The target is a gamma-glutamylcyclotransferase family protein from Rhodothermales.

Target sequence: MTNAPSHLMTYGSLMQATGMQQKLGVAPQLAFEAPCHVHGRLYDLGDFPGAVPVQEGAGDDEDATVQGELYRLRSTNVLTRIDQYEGYDPNRESASLFVRRPVIAKPMDIRAWIYWYNGSVDGVPVVESGQWPAGHQGAA

Starting nanobody, numbered sequentially along the chain: QVQLVESGGGLVQPGGRLRLSCAASGFTSKGYTMQWYRQSPGTERELVAAIISHNDSTDYGDSVKGRFTISRDNAKTTVYLEMNSLKPEDTATYYCSAKVKGDQYWGRGTQVTVSS

This is the structural model for those sequences.
């Protein structure tokens, strides 16, 4: 119980600029804190991205990062709604499109929930910048 | 517009086998899940099997484990349900479904009847 993250890292369709937090009715439960990044590799799935975990120092993935946003959760009840949206079923993880896992959000070193893509990335383009949407990296 | 078209339903004797197919088209995303559900009159739809697009990660309802197998054809976005050792209790309308984030799509269904 006390080890559960109280934060959420978003990197795709749930980031502020998409408007999806408002559409899902979850925006009041998500308090934006900061931009952040996590170790991971970002893939272009078309209408949304999918990130997969990597380990620091794991060969070609050593420096791979995913850029995103860090939110404090005002209530853990919001995760039920976000799970439905992301296609995560904790009772059927092997058939879930995304899976919710703890991660360390950098640079602040805060434990956060992230939704990792659970499908194959064979033939799926990498987003080399780690930032979604890919054109968004030019708007810094 | 996602379209899901089931085929392969029919009448079969107990202990028999059937193969259902679901042809899927119109996806704009590479990431989605496909499912088979079934429903008998007077009951709620029941998950039978699920598979994630682009990998072979699968899940099954308890009543069909070991008898049914979900699989897919990577080249044609077709999902199959191989049904073996069929029982009268498997009689139902079988629906193909797909889920992409918050959107869910359904086929029209195909009837499977296992007569005793």
């Amino acid at each position: 119980m006390t080890n559960a993250p109280s934060h959420l890292m978003t990197y795709g369709s749930l980031m502020q600029a998409t408007g999806m937090q408002q559409k899902l009715g979850v925006a009041p439960q998500l308090a934006f804190e900061a931009p952040c990044h996590v170790h991971g590799r970002l893939y272009d799935l078309g209408d949304f991205p999918g990130a997969v975990p990597v380990q620091e120092g794991a060969g070609d993935d050593e420096d791979a990062t995913v850029q995103g946003e860090l939110y404090r959760l005002r209530s853990t009840n919001v995760l039920t709604r976000i799970d439905q949206y992301e296609g995560y079923d904790p009772n059927r993880e092997s058939a879930s499109l995304f899976v919710r896992r703890p991660v360390i959000a950098k640079p602040m070193d805060i434990r956060a929930w992230i939704y990792w893509y659970n499908g194959s990335v064979d033939g799926v383009p990498v987003v080399e910048s780690g930032q979604w949407p890919a054109g968004h990296q030019g708007a810094a | 517009q996602v379209q899901l078209v089931e085929s392969g339903g029919g009448l079969v004797q107990p202990g028999g086998r059937l193969r259902l197919s679901c042809a899927a088209s119109g996806f704009t995303s590479k990431g989605y899940t496909m499912q088979w559900y079934r429903q008998s009159p007077g009951t709620e739809r029941e998950l039978v099997a699920a598979i994630i697009s682009h990998n072979d990660s699968t899940d099954y309802g308890d009543s069909v484990k070991g008898r049914f197998t979900i699989s897919r054809d990577n080249a044609k976005t077709t999902v199959y349900l191989e049904m073996n050792s069929l029982k009268p209790e498997d009689t139902a309308t079988y629906y193909c479904s797909a889920k992409v984030k918050g959107d869910q799509y359904w086929g029209r269904g195909t009837q499977v009847t296992v007569s005793s």

The structures and binding effects described here, however plausible, were computed rather than measured.

## Mutant 1: position 54

When it came to arginine in place of the binder's His54, predicted binding got better. In the starting design, this CDR2 residue used its backbone to hydrogen-bond to the target's Ser120. Arginine bonded instead to the backbone of target Asp122, a job that suits a long side chain tipped with hydrogen-bond donors. That reach may have helped in this setting, and the mutant became the reference, the design to beat.

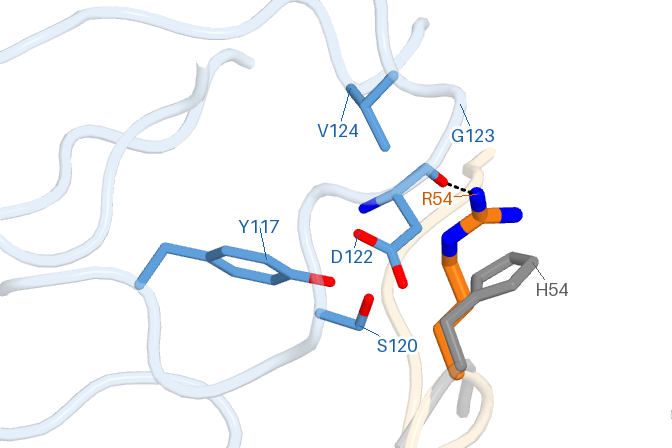
Arginine (orange) in place of the binder's His54 (gray), with target residues including Ser120 and Asp122 in blue. Here and below, any dashes link polar atoms that lie close in one sampled model; the text goes by what most predictions agree on, which may be fewer bonds.

## Mutant 2: positions 32 and 57

With aspartate in place of the binder's Tyr32 and tyrosine in place of Ser57, modelled affinity moved sharply downward. The old residues had only grazed the target, Tyr32 at Leu97 and Ser57 at Ser94. The mutant could not be placed reliably on the target, and those light contacts do not explain so large a loss. Neither change was kept.

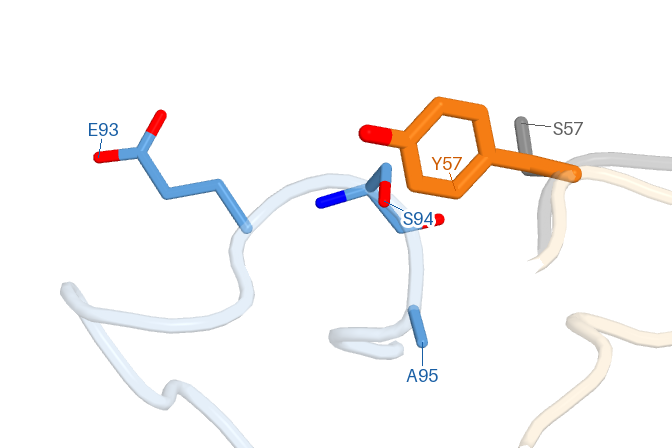
Tyrosine in place of Ser57, overlaid on the earlier design's pose beside target Glu93, Ser94 and Ala95.

## Mutant 3: positions 53, 58 and 102

For the mutant with asparagine in place of Ser53, alanine in place of Thr58 and leucine in place of Gly102, binding was predicted to improve. In CDR2, Ser53 had made no lasting contact, whereas the amide-bearing Asn53 hydrogen-bonded to the target's Tyr117 and Ser120 backbone and rested against Gly119 and Ser120. Ala58 gave up a backbone hydrogen bond to target Ser94. In CDR3, Leu102 traded glycine's backbone bond with target Tyr85 for packing against Gln84 and Tyr85.

Elsewhere, the binder's Ile52 picked up target Leu97, and Arg54 switched its bond to the backbone of target Asn118. Laying a nonpolar leucine against a tyrosine is a plausible source of the gain, but no single change can take the credit. All three went into the new reference.

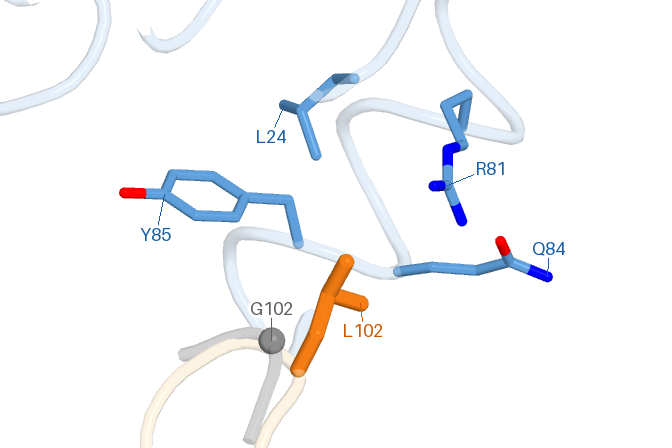
Leucine in place of Gly102, with target Leu24, Arg81, Gln84 and Tyr85.

## Mutant 4: positions 34 and 55

As for isoleucine in place of the binder's Met34 and serine in place of Asn55, computed binding got better. Position 34 in CDR1 had no consistent contact before or after, and position 55 went from none to a light touch on target Ser120.

The larger differences lay nearby. The binder's Arg54 bonded to the target backbone at Asp122 again, and Ser57 did so at Ser94, while Asn53 lost both its hydrogen bonds. The benefit may therefore have been indirect, through the way the loops settled. This mutant became the reference.

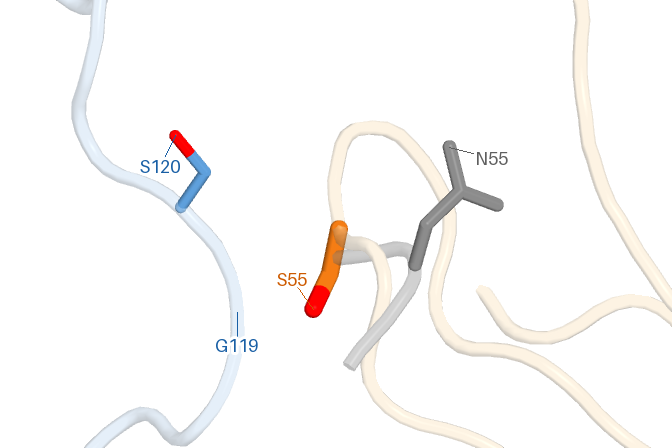
Serine in place of Asn55 near target Gly119 and Ser120, with the old binder overlaid on the new pose.

## Mutant 5: position 54

With histidine back in place of the binder's Arg54, predicted affinity hardly moved. The hydrogen bond to the backbone of target Asp122 disappeared, and histidine merely brushed target Ser120. That bond was apparently dispensable by now, which suggests that a change can help in one background and matter little in another. The reference kept its arginine.

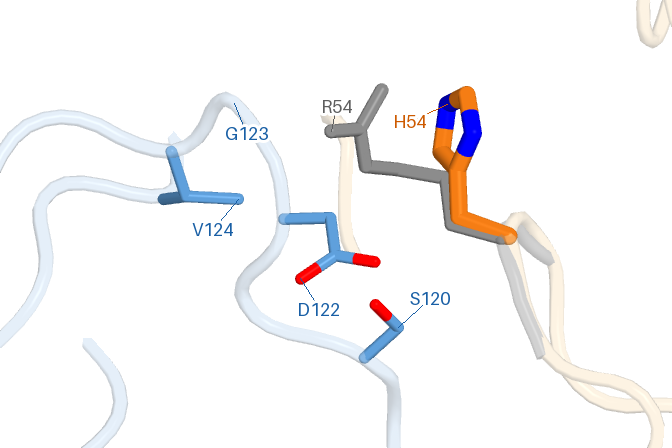
Histidine in place of Arg54, with target Ser120, Asp122, Gly123 and Val124.

## Mutant 6: positions 30, 31 and 102

For the mutant with glycine in place of Lys30, isoleucine in place of Gly31 and isoleucine in place of Leu102, modelled binding deteriorated severely. In the reference, Lys30 in CDR1 shared a backbone hydrogen bond with target Leu45 and lay against Leu45 and Val124. Gly31 sat just within reach of target Leu45, Phe48, Leu97 and Tyr117, while Leu102 leaned on target Leu24 and Tyr85.

No trustworthy complex emerged for comparison. A branched side chain may have been too large for position 31, though losing the lysine's packing or reshaping the leucine could also have hurt. The changes were dropped.

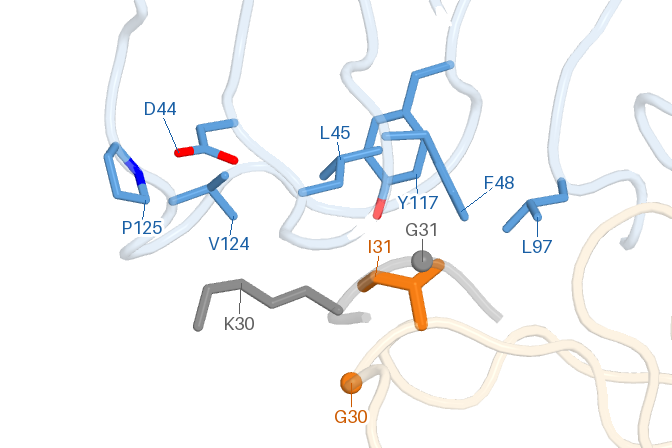
Isoleucine in place of Gly31 and glycine in place of Lys30, with target residues including Leu45, Phe48, Tyr117 and Val124.

## Mutant 7: positions 53, 54 and 58

When it came to serine in place of the binder's Asn53, histidine in place of Arg54 and threonine in place of Ala58, predicted binding got worse. All three restored starting residues. Position 53 still only skimmed target Tyr117, position 54 lost its bond to target Asp122, and Thr58 regained its backbone bond to target Ser94. The binder's Leu102 also added contact with target Gln84.

Since histidine alone had made little difference, the loss probably involved position 53, position 58 or the combination, although the contacts do not show how. The reference stood.

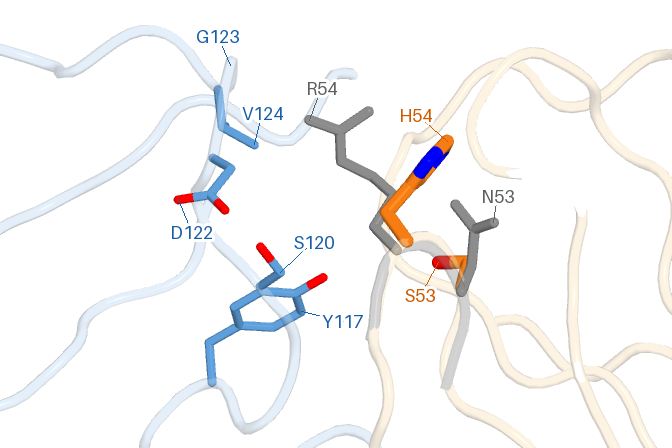
Histidine in place of Arg54 and serine in place of Asn53, with target residues including Tyr117, Ser120 and Asp122.

## Mutant 8: position 31

With serine in place of the binder's Gly31, expected affinity stayed about level. Serine's small, hydroxyl-bearing side chain found room, and the residue both packed against target Tyr117 and hydrogen-bonded to it. Other contacts were reshuffled: the binder's Thr33 and Arg54 gained bonds to the target backbone, but Ser29 lost one, and Lys30 and Thr33 came away from target Val124 and Leu97, respectively. Gains and losses seem to have cancelled, and glycine stayed.

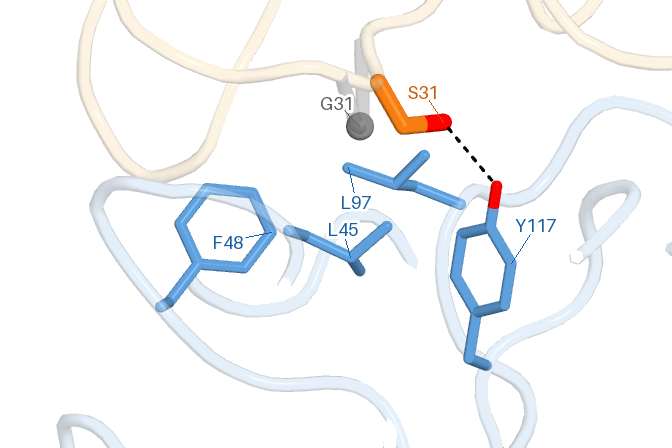
Serine in place of Gly31, among target Leu45, Phe48, Leu97 and Tyr117.

## Mutant 9: position 53

For the mutant with aspartate in place of Asn53, binding was predicted to deteriorate. A faint contact with target Tyr117 gave way to an equally faint one with Ser120, and the binder's Lys30 stopped packing against target Leu45. Aspartate has nearly the shape of asparagine, but it is negatively charged and its side chain cannot donate a hydrogen bond. A charge with no partner at the edge of the interface may have been the cost. Asn53 was retained.

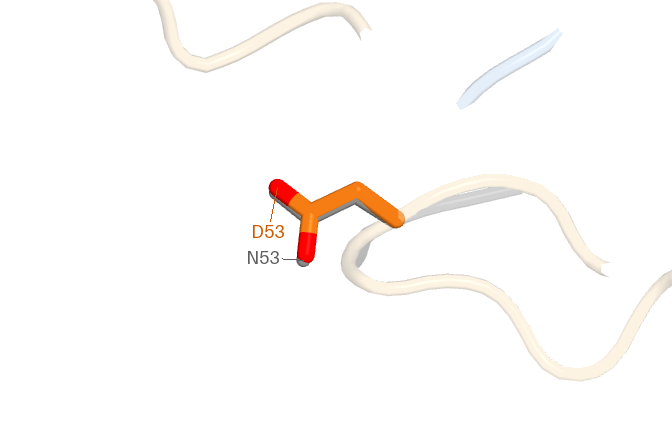
Aspartate in place of Asn53, with no target residue near enough to be drawn.

## Mutant 10: positions 31, 55 and 59

As for leucine in place of the binder's Gly31 and valine in place of both Ser55 and Asp59, computed binding got much worse. Asp59 had lain against target Arg92 and formed a salt bridge with it, which valine cannot do. Leucine brought bulk to a spot ringed by four target residues, while Ser55 had offered little contact to lose. The model found no dependable binding arrangement, so crowding and the missing charge are only likely explanations. The reference was unchanged.

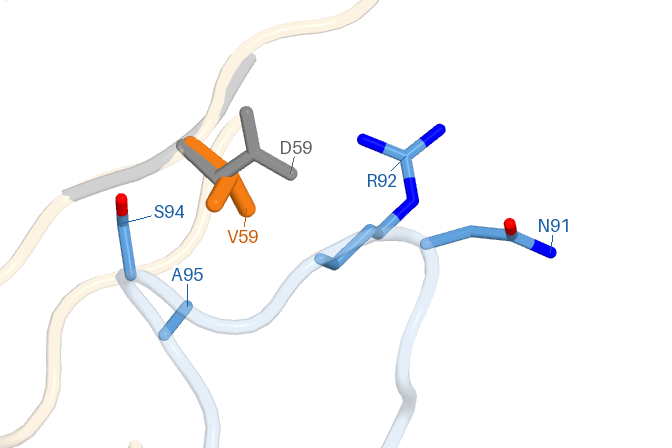
Valine in place of Asp59, overlaid on the earlier design's pose near target Asn91, Arg92, Ser94 and Ala95.

## Mutant 11: positions 28 and 101

With lysine in place of the binder's Thr28 and valine in place of Lys101, predicted affinity fell steeply. Thr28 had hydrogen-bonded to target Asp47, but the longer lysine scarcely met that residue despite its opposite charge. In CDR3, Val101 preserved the packing against target Phe48 and Tyr85 but lost the salt bridge to Glu86. Two polar links vanished together, and either could account for much of the drop. Both changes were discarded.

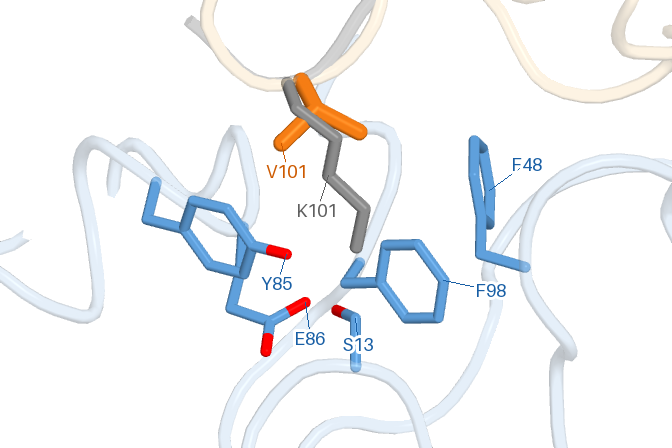
Valine in place of Lys101, with target residues including Phe48, Tyr85 and Glu86.

## Mutant 12: positions 28, 58 and 59

For the mutant with valine in place of Thr28, glycine in place of Ala58 and asparagine in place of Asp59, modelled binding deteriorated greatly. Valine, shaped like threonine but lacking its hydroxyl, touched target Asp47 without bonding to it. Asn59 stayed against target Arg92 and gained contact with Ala95 and a hydrogen bond to Ser94, yet the salt bridge was gone. Gly58 remained marginal, and the binder's Ser57 lost its bond to target Ser94.

Similar shapes were apparently no substitute for the original polar chemistry, although glycine may also have loosened the loop. Nothing was carried forward.

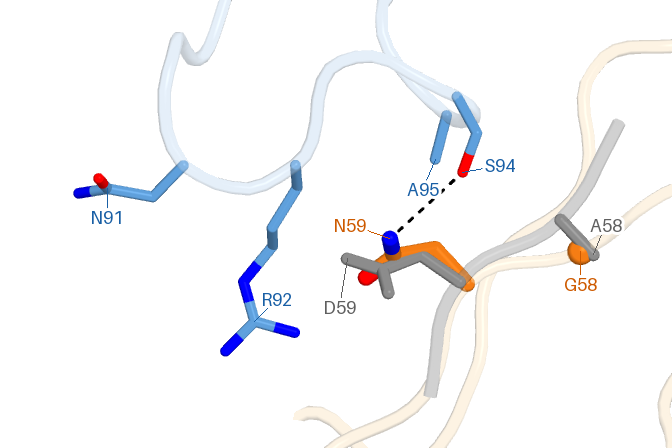
Asparagine in place of Asp59 and glycine in place of Ala58, with target Asn91, Arg92, Ser94 and Ala95.

## Mutant 13: positions 52 and 57

When it came to threonine in place of the binder's Ile52 and valine in place of Ser57, predicted binding got far worse. Ile52 had spread across target Ala95, Ser96, Leu97 and Asn118, while the smaller, more polar threonine reached only Ala95. Val57 touched target Ser94 but lacked serine's hydrogen bond. The binder's Arg54 and Tyr60 also lost their bonds, although Asn53 recovered two. The shrunken packing and lost bonds probably outweighed that recovery, and the reference held.

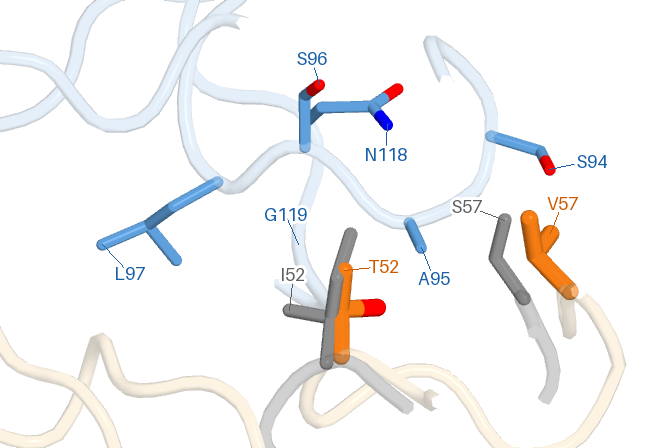
Threonine in place of Ile52 and valine in place of Ser57, with target residues including Ser94, Ala95, Leu97 and Asn118.

## Mutant 14: positions 32 and 101

With valine in place of the binder's Tyr32 and tryptophan in place of Lys101, computed affinity moved a long way downward. No reliable placement was found. Tryptophan might seem a good match for target Phe48 and Tyr85, but it is much bulkier than lysine and cannot form the salt bridge with Glu86. Tyr32, though hardly in contact, may also have been supporting the shape of CDR1. Neither change was adopted.

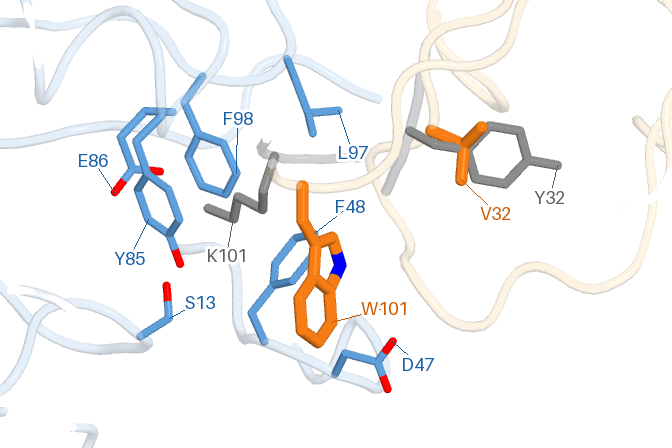
Tryptophan in place of Lys101 and valine in place of Tyr32, overlaid on the earlier design's pose near target Phe48, Tyr85, Glu86 and Leu97.

## Mutant 15: positions 52, 100 and 101

For the mutant with methionine in place of Ile52, leucine in place of Val100 and histidine in place of Lys101, binding was predicted to deteriorate badly. The first two changes kept nonpolar character but altered the shapes that had fitted around target Leu97 and against Phe48. Histidine, shorter than lysine and mostly uncharged, would be a poorer partner for target Glu86. Without a credible model of the complex, these effects could not be separated, and the reference remained.

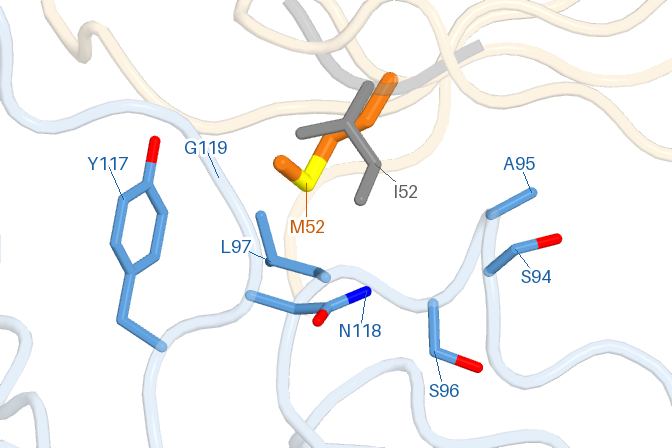
Methionine in place of Ile52, with target residues including Ala95, Ser96, Leu97 and Asn118.

## Mutant 16: positions 57 and 101

As for tyrosine in place of the binder's Ser57 and methionine in place of Lys101, modelled binding got much worse. Tyr57 rested on target Ser94 without serine's hydrogen bond. Methionine mimicked lysine's long, flexible stem, lying against target Phe48, Tyr85 and Glu86, but had no charge for the salt bridge. At both sites a polar link gave way to packing alone, which probably explains the loss. These changes were dropped.

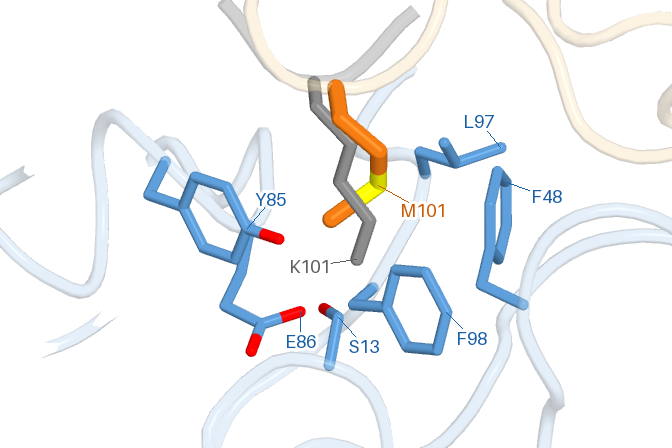
Methionine in place of Lys101, with target residues including Phe48, Tyr85 and Glu86.

## What this target wants

The best design was mutant 4, predicted to bind far better than the starting nanobody. It carried six changes: Ile34, Asn53, Arg54, Ser55, Ala58 and Leu102.

Final sequence: QVQLVESGGGLVQPGGRLRLSCAASGFTSKGYTIQWYRQSPGTERELVAAIINRSDSADYGDSVKGRFTISRDNAKTTVYLEMNSLKPEDTATYYCSAKVKLDQYWGRGTQVTVSS

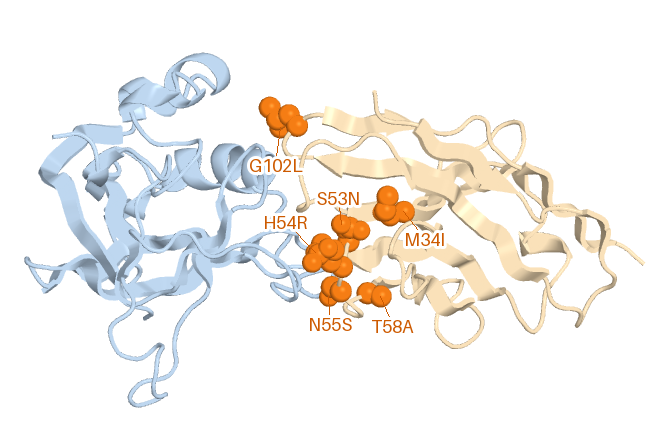
The whole final complex, with the target in pale blue, the binder in pale orange and side chains that differ from the start as orange spheres.

The predictions favored a binder that answered the target's charged residues: Lys101 pairing with target Glu86 while lying along Phe48 and Tyr85, Asp59 pairing with target Arg92, and Thr28 hydrogen-bonding to target Asp47. Nonpolar packing came from the binder's Ile52 around target Leu97, Val100 on target Phe48, and Leu102 on target Leu24 and Tyr85. The binder's Ser29, Lys30 and Ser57 added hydrogen bonds to the target backbone. Position 31 suited glycine or serine, position 53 preferred asparagine to aspartate, and position 54 accepted arginine or histidine in the final background.

The predictions went against mutants that removed either salt bridge, put bulk at position 31, replaced Tyr32 or Ile52, or gave up the small hydroxyl side chains at positions 28 and 57. Those changes always came with others, so each warning is tentative. Taken together, the predictions favored keeping the polar anchors and central packing intact while adjusting the lightly engaged positions around them.